The target was phosphoribosylaminoimidazole-succinocarboxamide synthase from Actinomycetota.

Target sequence: MSSLSVIPELGLPHVHSGKVRDLFDAGQGQLLMVASDRLSAFDVVMNEAVPNKGRVLTAMSAFWFDELSEIIGNHLISTSLDSLPPSAQLPELAGRIMLCRRAEMLPIECIVRGFVAGSAWKEYSQNGTVHSMAVPAGLTEAARLDEPMFTPSTKAAVGDHDENISFDAAVELIGGDLAEQARSLSLQMYSLAAAKAEAAGFFLADTKFELGLIADSSGKKNLVVADEVLTPDSSRFWLMEDWHPGSTPQGFDKQPVRDFLETLIWNKTPPPPALPPAVVQATADRYQQAYEQICGLAFEDWPGVTGAIPSV

Starting minibinder: GDDDEDDAAAKQAYKQQVIARAQALRRRSGESDEEYGERVWEAFLALMQNYKNRKAGSGDAEDDDDIIERYA

Co-folded model of the target and the binder:
Amino acid sequence: MSSLSVIPELGLPHVHSGKVRDLFDAGQGQLLMVASDRLSAFDVVMNEAVPNKGRVLTAMSAFWFDELSEIIGNHLISTSLDSLPPSAQLPELAGRIMLCRRAEMLPIECIVRGFVAGSAWKEYSQNGTVHSMAVPAGLTEAARLDEPMFTPSTKAAVGDHDENISFDAAVELIGGDLAEQARSLSLQMYSLAAAKAEAAGFFLADTKFELGLIADSSGKKNLVVADEVLTPDSSRFWLMEDWHPGSTPQGFDKQPVRDFLETLIWNKTPPPPALPPAVVQATADRYQQAYEQICGLAFEDWPGVTGAIPSV
Amino acid sequence: GDDDEDDAAAKQAYKQQVIARAQALRRRSGESDEEYGERVWEAFLALMQNYKNRKAGSGDAEDDDDIIERYA
């Protein structure tokens, strides 16, 4: 398997790099998103890349953009290398790029929760609320909510944490019409995705949608879903057989890495411990399995997966 | 049902015990970070496989103490 862990030299202006993705200005109001094979666990980027991880993320996003098309438009133009300038048509990029229209991104994160886990569980255990809203008494950790909840947050400045905001605060930031659309569309997307995941043996515990505005030919701005969507990195997928009330399962994709790291005395700060090759491979298998089971597609059919040079 | 939830809870409780036992393995003299990590992970996998063998009623099930000793 081949892997990509470094920021590629494309001859395009670099815009931003996150822990696992690299963004470039593609001109003409377009962005090029490159999904690397870098892996982050406990908010620390590992030294070892996970073969084909970026291809799984790209394939899953492309699948979901299509599946969600009756609910909401999206920013995706192409996943094909042929859509790029020749200088950027590097073989290692096959299957891991998204050429996208730039969107005017909403200043909120559109988080939907189906279960009381993570920060929601911390709040509930302390205050009896989720997102400062009343919920039934007596919920356990990882309890399924009666209905999924729209739990937006602000996008924090560099160095700050995102903050939960009320729906009314979202209305103050983006207006009532956009806030209601964001809530309604996010809940619809979550419900469709959660049903498909459950049919495949997975719970979708929560997910973050990134919504933005793109003008149509008349100049009217319409909400679209952007970024990546419903991938293991933007969502928490749990294997249903691992779920029980009172304990939060580990995310399916990163379970091998997180299990390994928990066997070590490590303070969860850089530098990360070395990952054994078997842990890296088990993680790669989990990403592939998530795509194949949830999306119902063969990963070997995705560009760049077959015929790739084995990773060393 | 309740039986499925009990099975998931039992597996999680066992996994926490396995993590603790693997964490207690000491680095051997001269062992690199990579070699230590591989040994710890192999111990983790062997114990988790043993749990699966016991649940399946397999004749391959062993004593966990015997398994962990091979990695000590």

Every structure here was predicted, and every binding outcome was computed from the modelled interface rather than measured.

The first design changed the binder's first helix with Ile19Leu and its second with Tyr36Trp, and showed a large predicted loss in affinity. Ile19 had rested against target Glu262 and Thr263, and Tyr36 against target Leu264. The variant could not be placed reliably, so neither the altered branching nor the larger ring could be blamed alone. The starting binder remained the current lead.

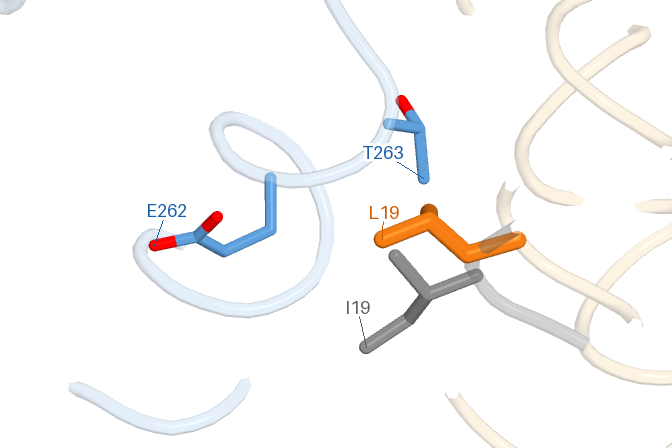
Ile19Leu, with the old side chain in gray, the new one in orange, and target Glu262 and Thr263 in blue. Each close-up shows one of several predicted models, with close polar atoms joined by dashes; some don't hold up in repeat predictions, and the text doesn't count them.

With Gln12Phe and Glu34Val, predicted affinity rose. Gln12, in the first helix, had only grazed target loop residues His244 and Ser247, whereas phenylalanine packed against both. Position 34, in the second helix, stayed at the fringe near target Pro277. An aromatic ring covering the loop was the likelier cause, though neither change was tested alone. Both entered the current lead.

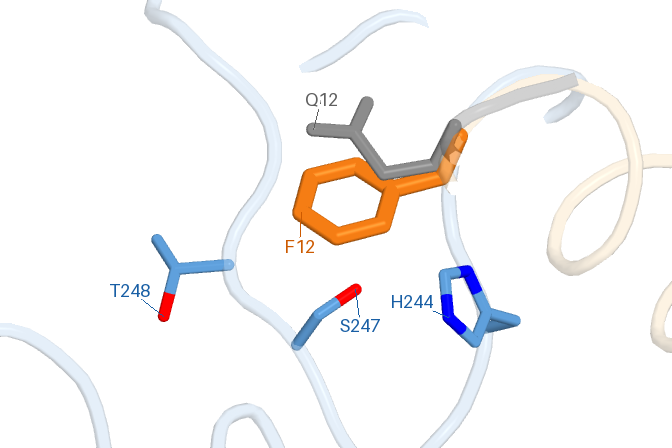
Gln12Phe beside target His244, Ser247 and Thr248.

The Lys55Arg and Asp60Leu variant showed much poorer predicted binding than the current lead. Neither position, one in the second helix and one in a loop, had a stable target contact before or after. Binder Glu5 lost a contact with target Trp243 that it had gained in the previous design, but the contacts did not explain so large a drop.

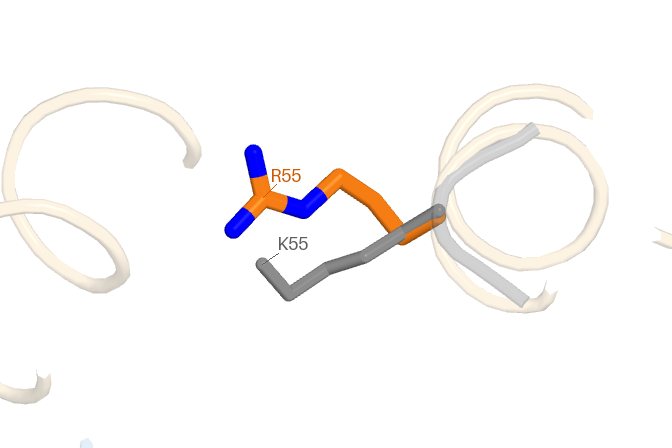
Lys55Arg, with no target residue near enough to be drawn.

After Gly37Asp and Glu38Asp, the binder showed a large loss in computed affinity. In the second helix, Gly37 had brushed target Phe260 and Pro276, and Glu38 had lain against Pro276. No dependable pose emerged. A carboxylate at 37 may have suited this nonpolar patch poorly, and the shorter Asp38 may have lacked reach.

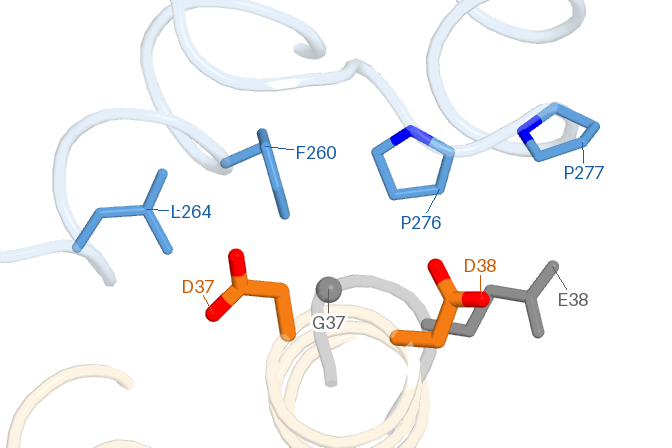
Gly37Asp and Glu38Asp near target Phe260, Leu264, Pro276 and Pro277.

With Phe12Tyr and Gln23Leu, modelled affinity fell sharply. Gln23, in the first helix, had hydrogen-bonded to the backbone of target Glu262 while touching Thr263 and Ile265. Leucine could not supply that bond, and tyrosine added a hydroxyl to the ring that had met target His244 and Ser247. Either could have mattered, since the variant's placement was uncertain.

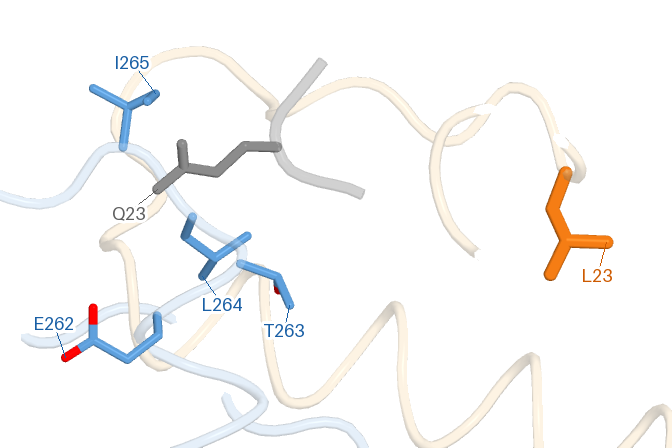
Gln23Leu laid onto the earlier pose, with target Glu262, Thr263, Leu264 and Ile265.

The Gly37Met and Glu38Ile variant showed far poorer predicted binding and had no trustworthy pose. Hydrophobic residues thus failed beside target Phe260 and Pro276, as aspartates had. This suggested too little room for a side chain at binder position 37, although both designs also removed Glu38.

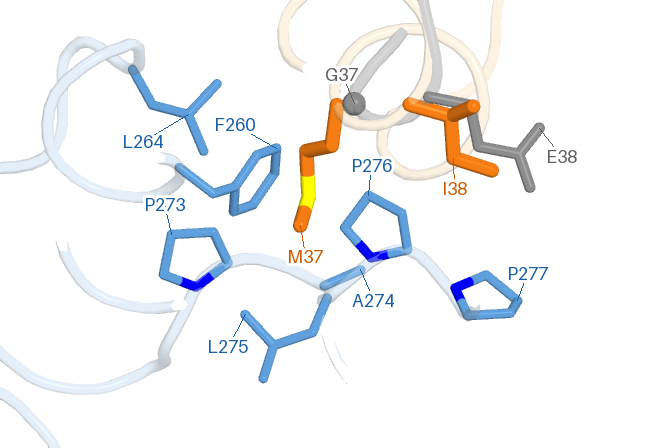
Gly37Met and Glu38Ile laid onto the earlier pose, near target Phe260, Leu264 and Pro273 through Pro277.

After Ala9Leu and Lys11Tyr, the binder showed a predicted loss in affinity. In the first helix, Ala9 had sat against target His244, and Lys11 had formed a salt bridge with target Asp242. Neither replacement kept a consistent contact, and binder Glu5 lost target Trp243. Added bulk apparently did not compensate for a close fit and a charge pair.

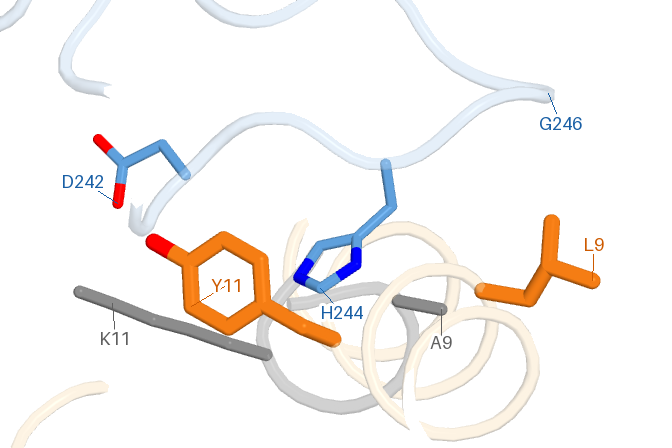
Ala9Leu and Lys11Tyr with target Asp242, His244 and Gly246.

With Glu5Ile and Lys11Gly, computed affinity fell steeply, and no reliable complex was found. Glu5, early in the first helix, had leaned on target Trp243 and Pro245. Glycine at 11 removed the charge that paired with target Asp242 and may have loosened the helix, but isoleucine's share of the loss remained unknown.

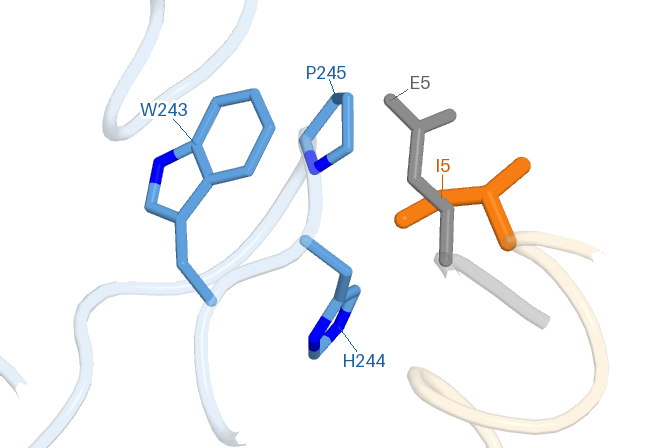
Glu5Ile laid onto the earlier pose, with target Trp243, His244 and Pro245.

The Lys15Ala and Asp33Ser variant showed much poorer modelled binding. Lys15, in the first helix, had both packed against target Asp259 and formed a salt bridge with it, while Asp33 had only skimmed target Ala274. The new pose was unresolved, but losing the salt bridge seemed the likelier cause.

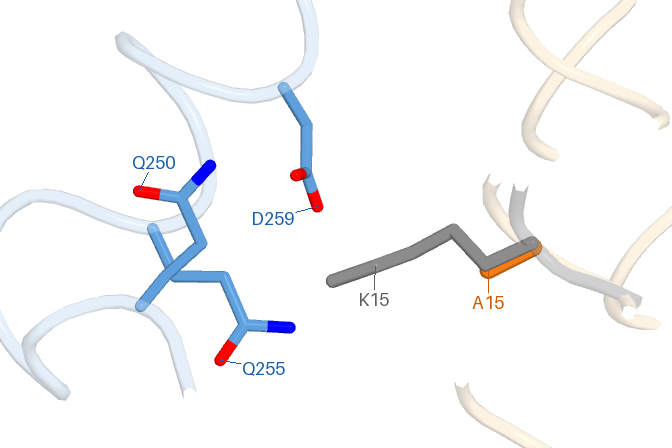
Lys15Ala laid onto the earlier pose, with target Gln250, Gln255 and Asp259.

After Ala8Val and Lys15Arg, the binder showed a large predicted loss in affinity. Val8 kept alanine's contacts with target Asp242 and His244. Arg15 kept the salt bridge to target Asp259 but shifted its packing to Gln250, and binder Glu5 lost both target Trp243 and Pro245. Either larger side chain may have displaced the start of the helix.

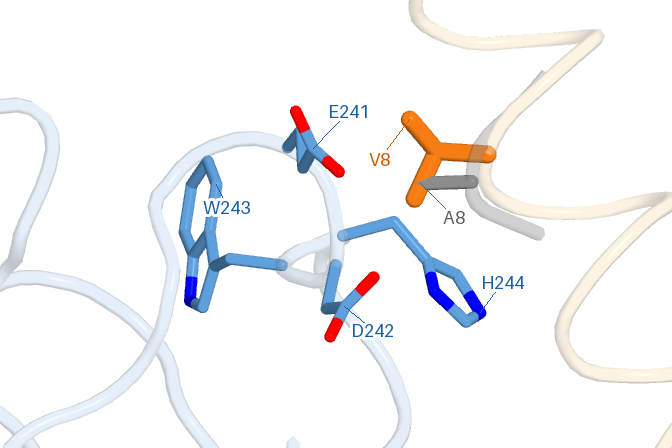
Ala8Val beside target Glu241, Asp242, Trp243 and His244.

With Lys15Phe and Glu38Asp, predicted affinity fell far below that of the current lead. Phenylalanine had no charge to offer target Asp259, and aspartate shortened the side chain that had reached target Pro276. Without a credible pose, these remained only possible explanations.

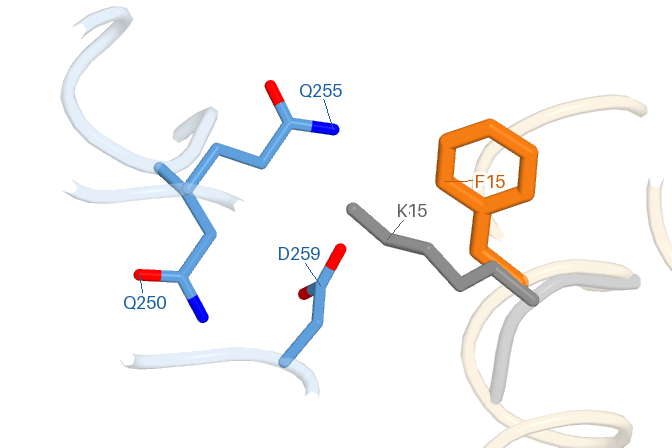
Lys15Phe laid onto the earlier pose, with target Gln250, Gln255 and Asp259.

The Lys11Arg and Ala20Arg variant showed better predicted binding. Arg11 preserved the salt bridge with target Asp242 and added a hydrogen bond to the backbone of target Glu241, plausibly because its guanidinium group could serve two acceptors. Position 20, also in the first helix, made no lasting contact as either residue, though an indirect contribution was possible. Both changes joined the current lead.

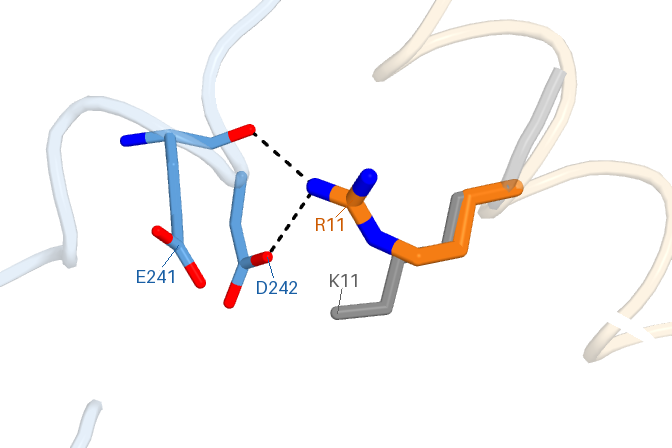
Lys11Arg with target Glu241 and Asp242.

After Glu5Gln and Ala22Leu, the binder showed a gain in computed affinity. Gln5 still met target Trp243 and Pro245, and Leu22, further along the first helix, still met target Thr263, while binder Trp41 lost its contact with target Asp259. The contacts did not explain the gain, but a neutral amide beside nonpolar rings or fuller coverage of Thr263 may have helped. This design became the current lead.

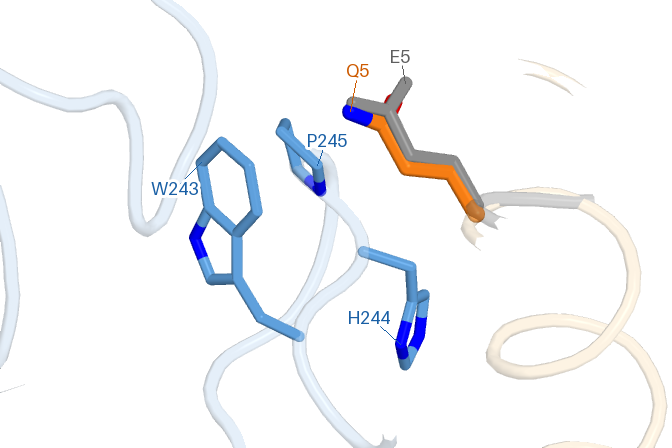
Glu5Gln beside target Trp243, His244 and Pro245.

With Ile19Tyr and Glu38Asp, modelled affinity dropped sharply, and the binder could not be positioned with confidence. Like leucine earlier, tyrosine may have fitted target Glu262 and Thr263 less well than isoleucine. Binder Glu38 had by then only grazed target Pro276 and Pro277, yet every design replacing it had fared badly, so the cause stayed ambiguous.

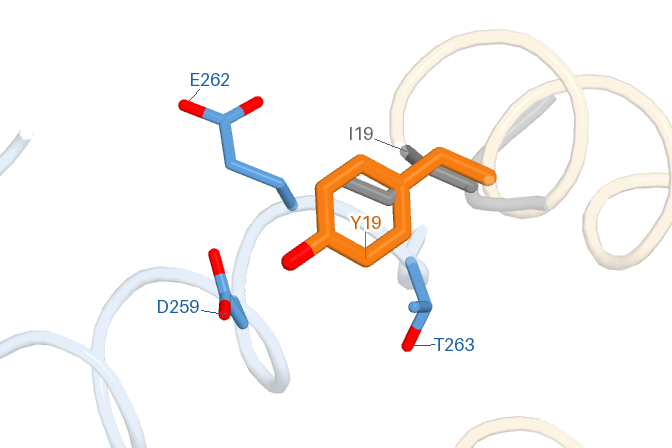
Ile19Tyr laid onto the earlier pose, with target Asp259, Glu262 and Thr263.

The Ala9Asp and Tyr36Met variant showed far poorer predicted binding. Asp9 still touched target His244, but Met36 lost tyrosine's faint contact with target Leu264. Binder Ala8 lost target Asp242, although Trp41 regained target Asp259. A new negative charge near the target's acidic Glu241 and Asp242 may have been unfavorable, but the two changes were not separated.

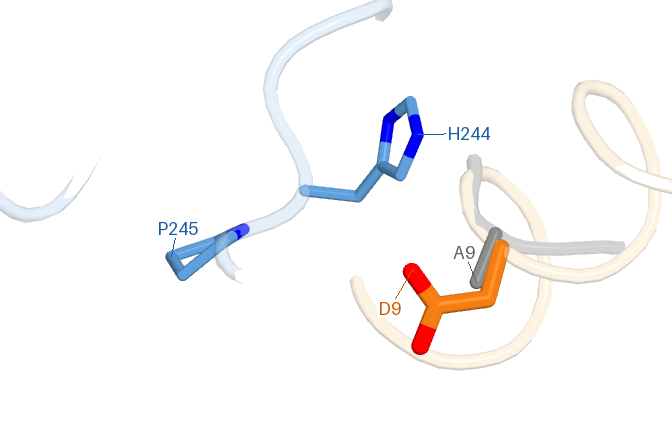
Ala9Asp beside target His244 and Pro245.

The best design overall carried Glu5Gln, Lys11Arg, Gln12Phe, Ala20Arg, Ala22Leu and Glu34Val. It had a confidently modelled interface and was predicted to bind far better than the start.

Final sequence: GDDDQDDAAARFAYKQQVIRRLQALRRRSGESDVEYGERVWEAFLALMQNYKNRKAGSGDAEDDDDIIERYA

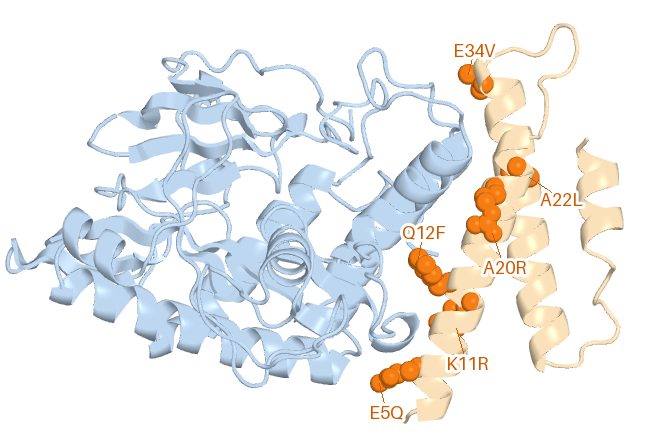
The whole final complex, with the target in pale blue, the binder in pale orange and the side chains that differ from the start as orange spheres.

Against this target, the predictions favored a first helix that covered the Trp243 to Ser247 loop with a neutral glutamine at 5, small alanines at 8 and 9, and phenylalanine at 12. They favored positive partners for the target's aspartates: Arg11 for Asp242 and Lys15 for Asp259. Binder Ile19, Leu22 and Val40 supplied aliphatic packing around target Thr263, with Gln23 bonding to the neighboring backbone. Binder Trp41 covered target Pro256, Phe260, Ala278 and Val279, and Phe44 met target Asp259, though positions 40, 41 and 44 were never varied.

The predictions disfavored designs that removed the positive charge at 11, enlarged Ala8, Ala9 or Gly37, or replaced Lys15, Ile19, Gln23, Tyr36 or Glu38. Even changes away from the interface, at 55 and 60, carried a large predicted cost. Because every change came paired with another, each preference remained an inference.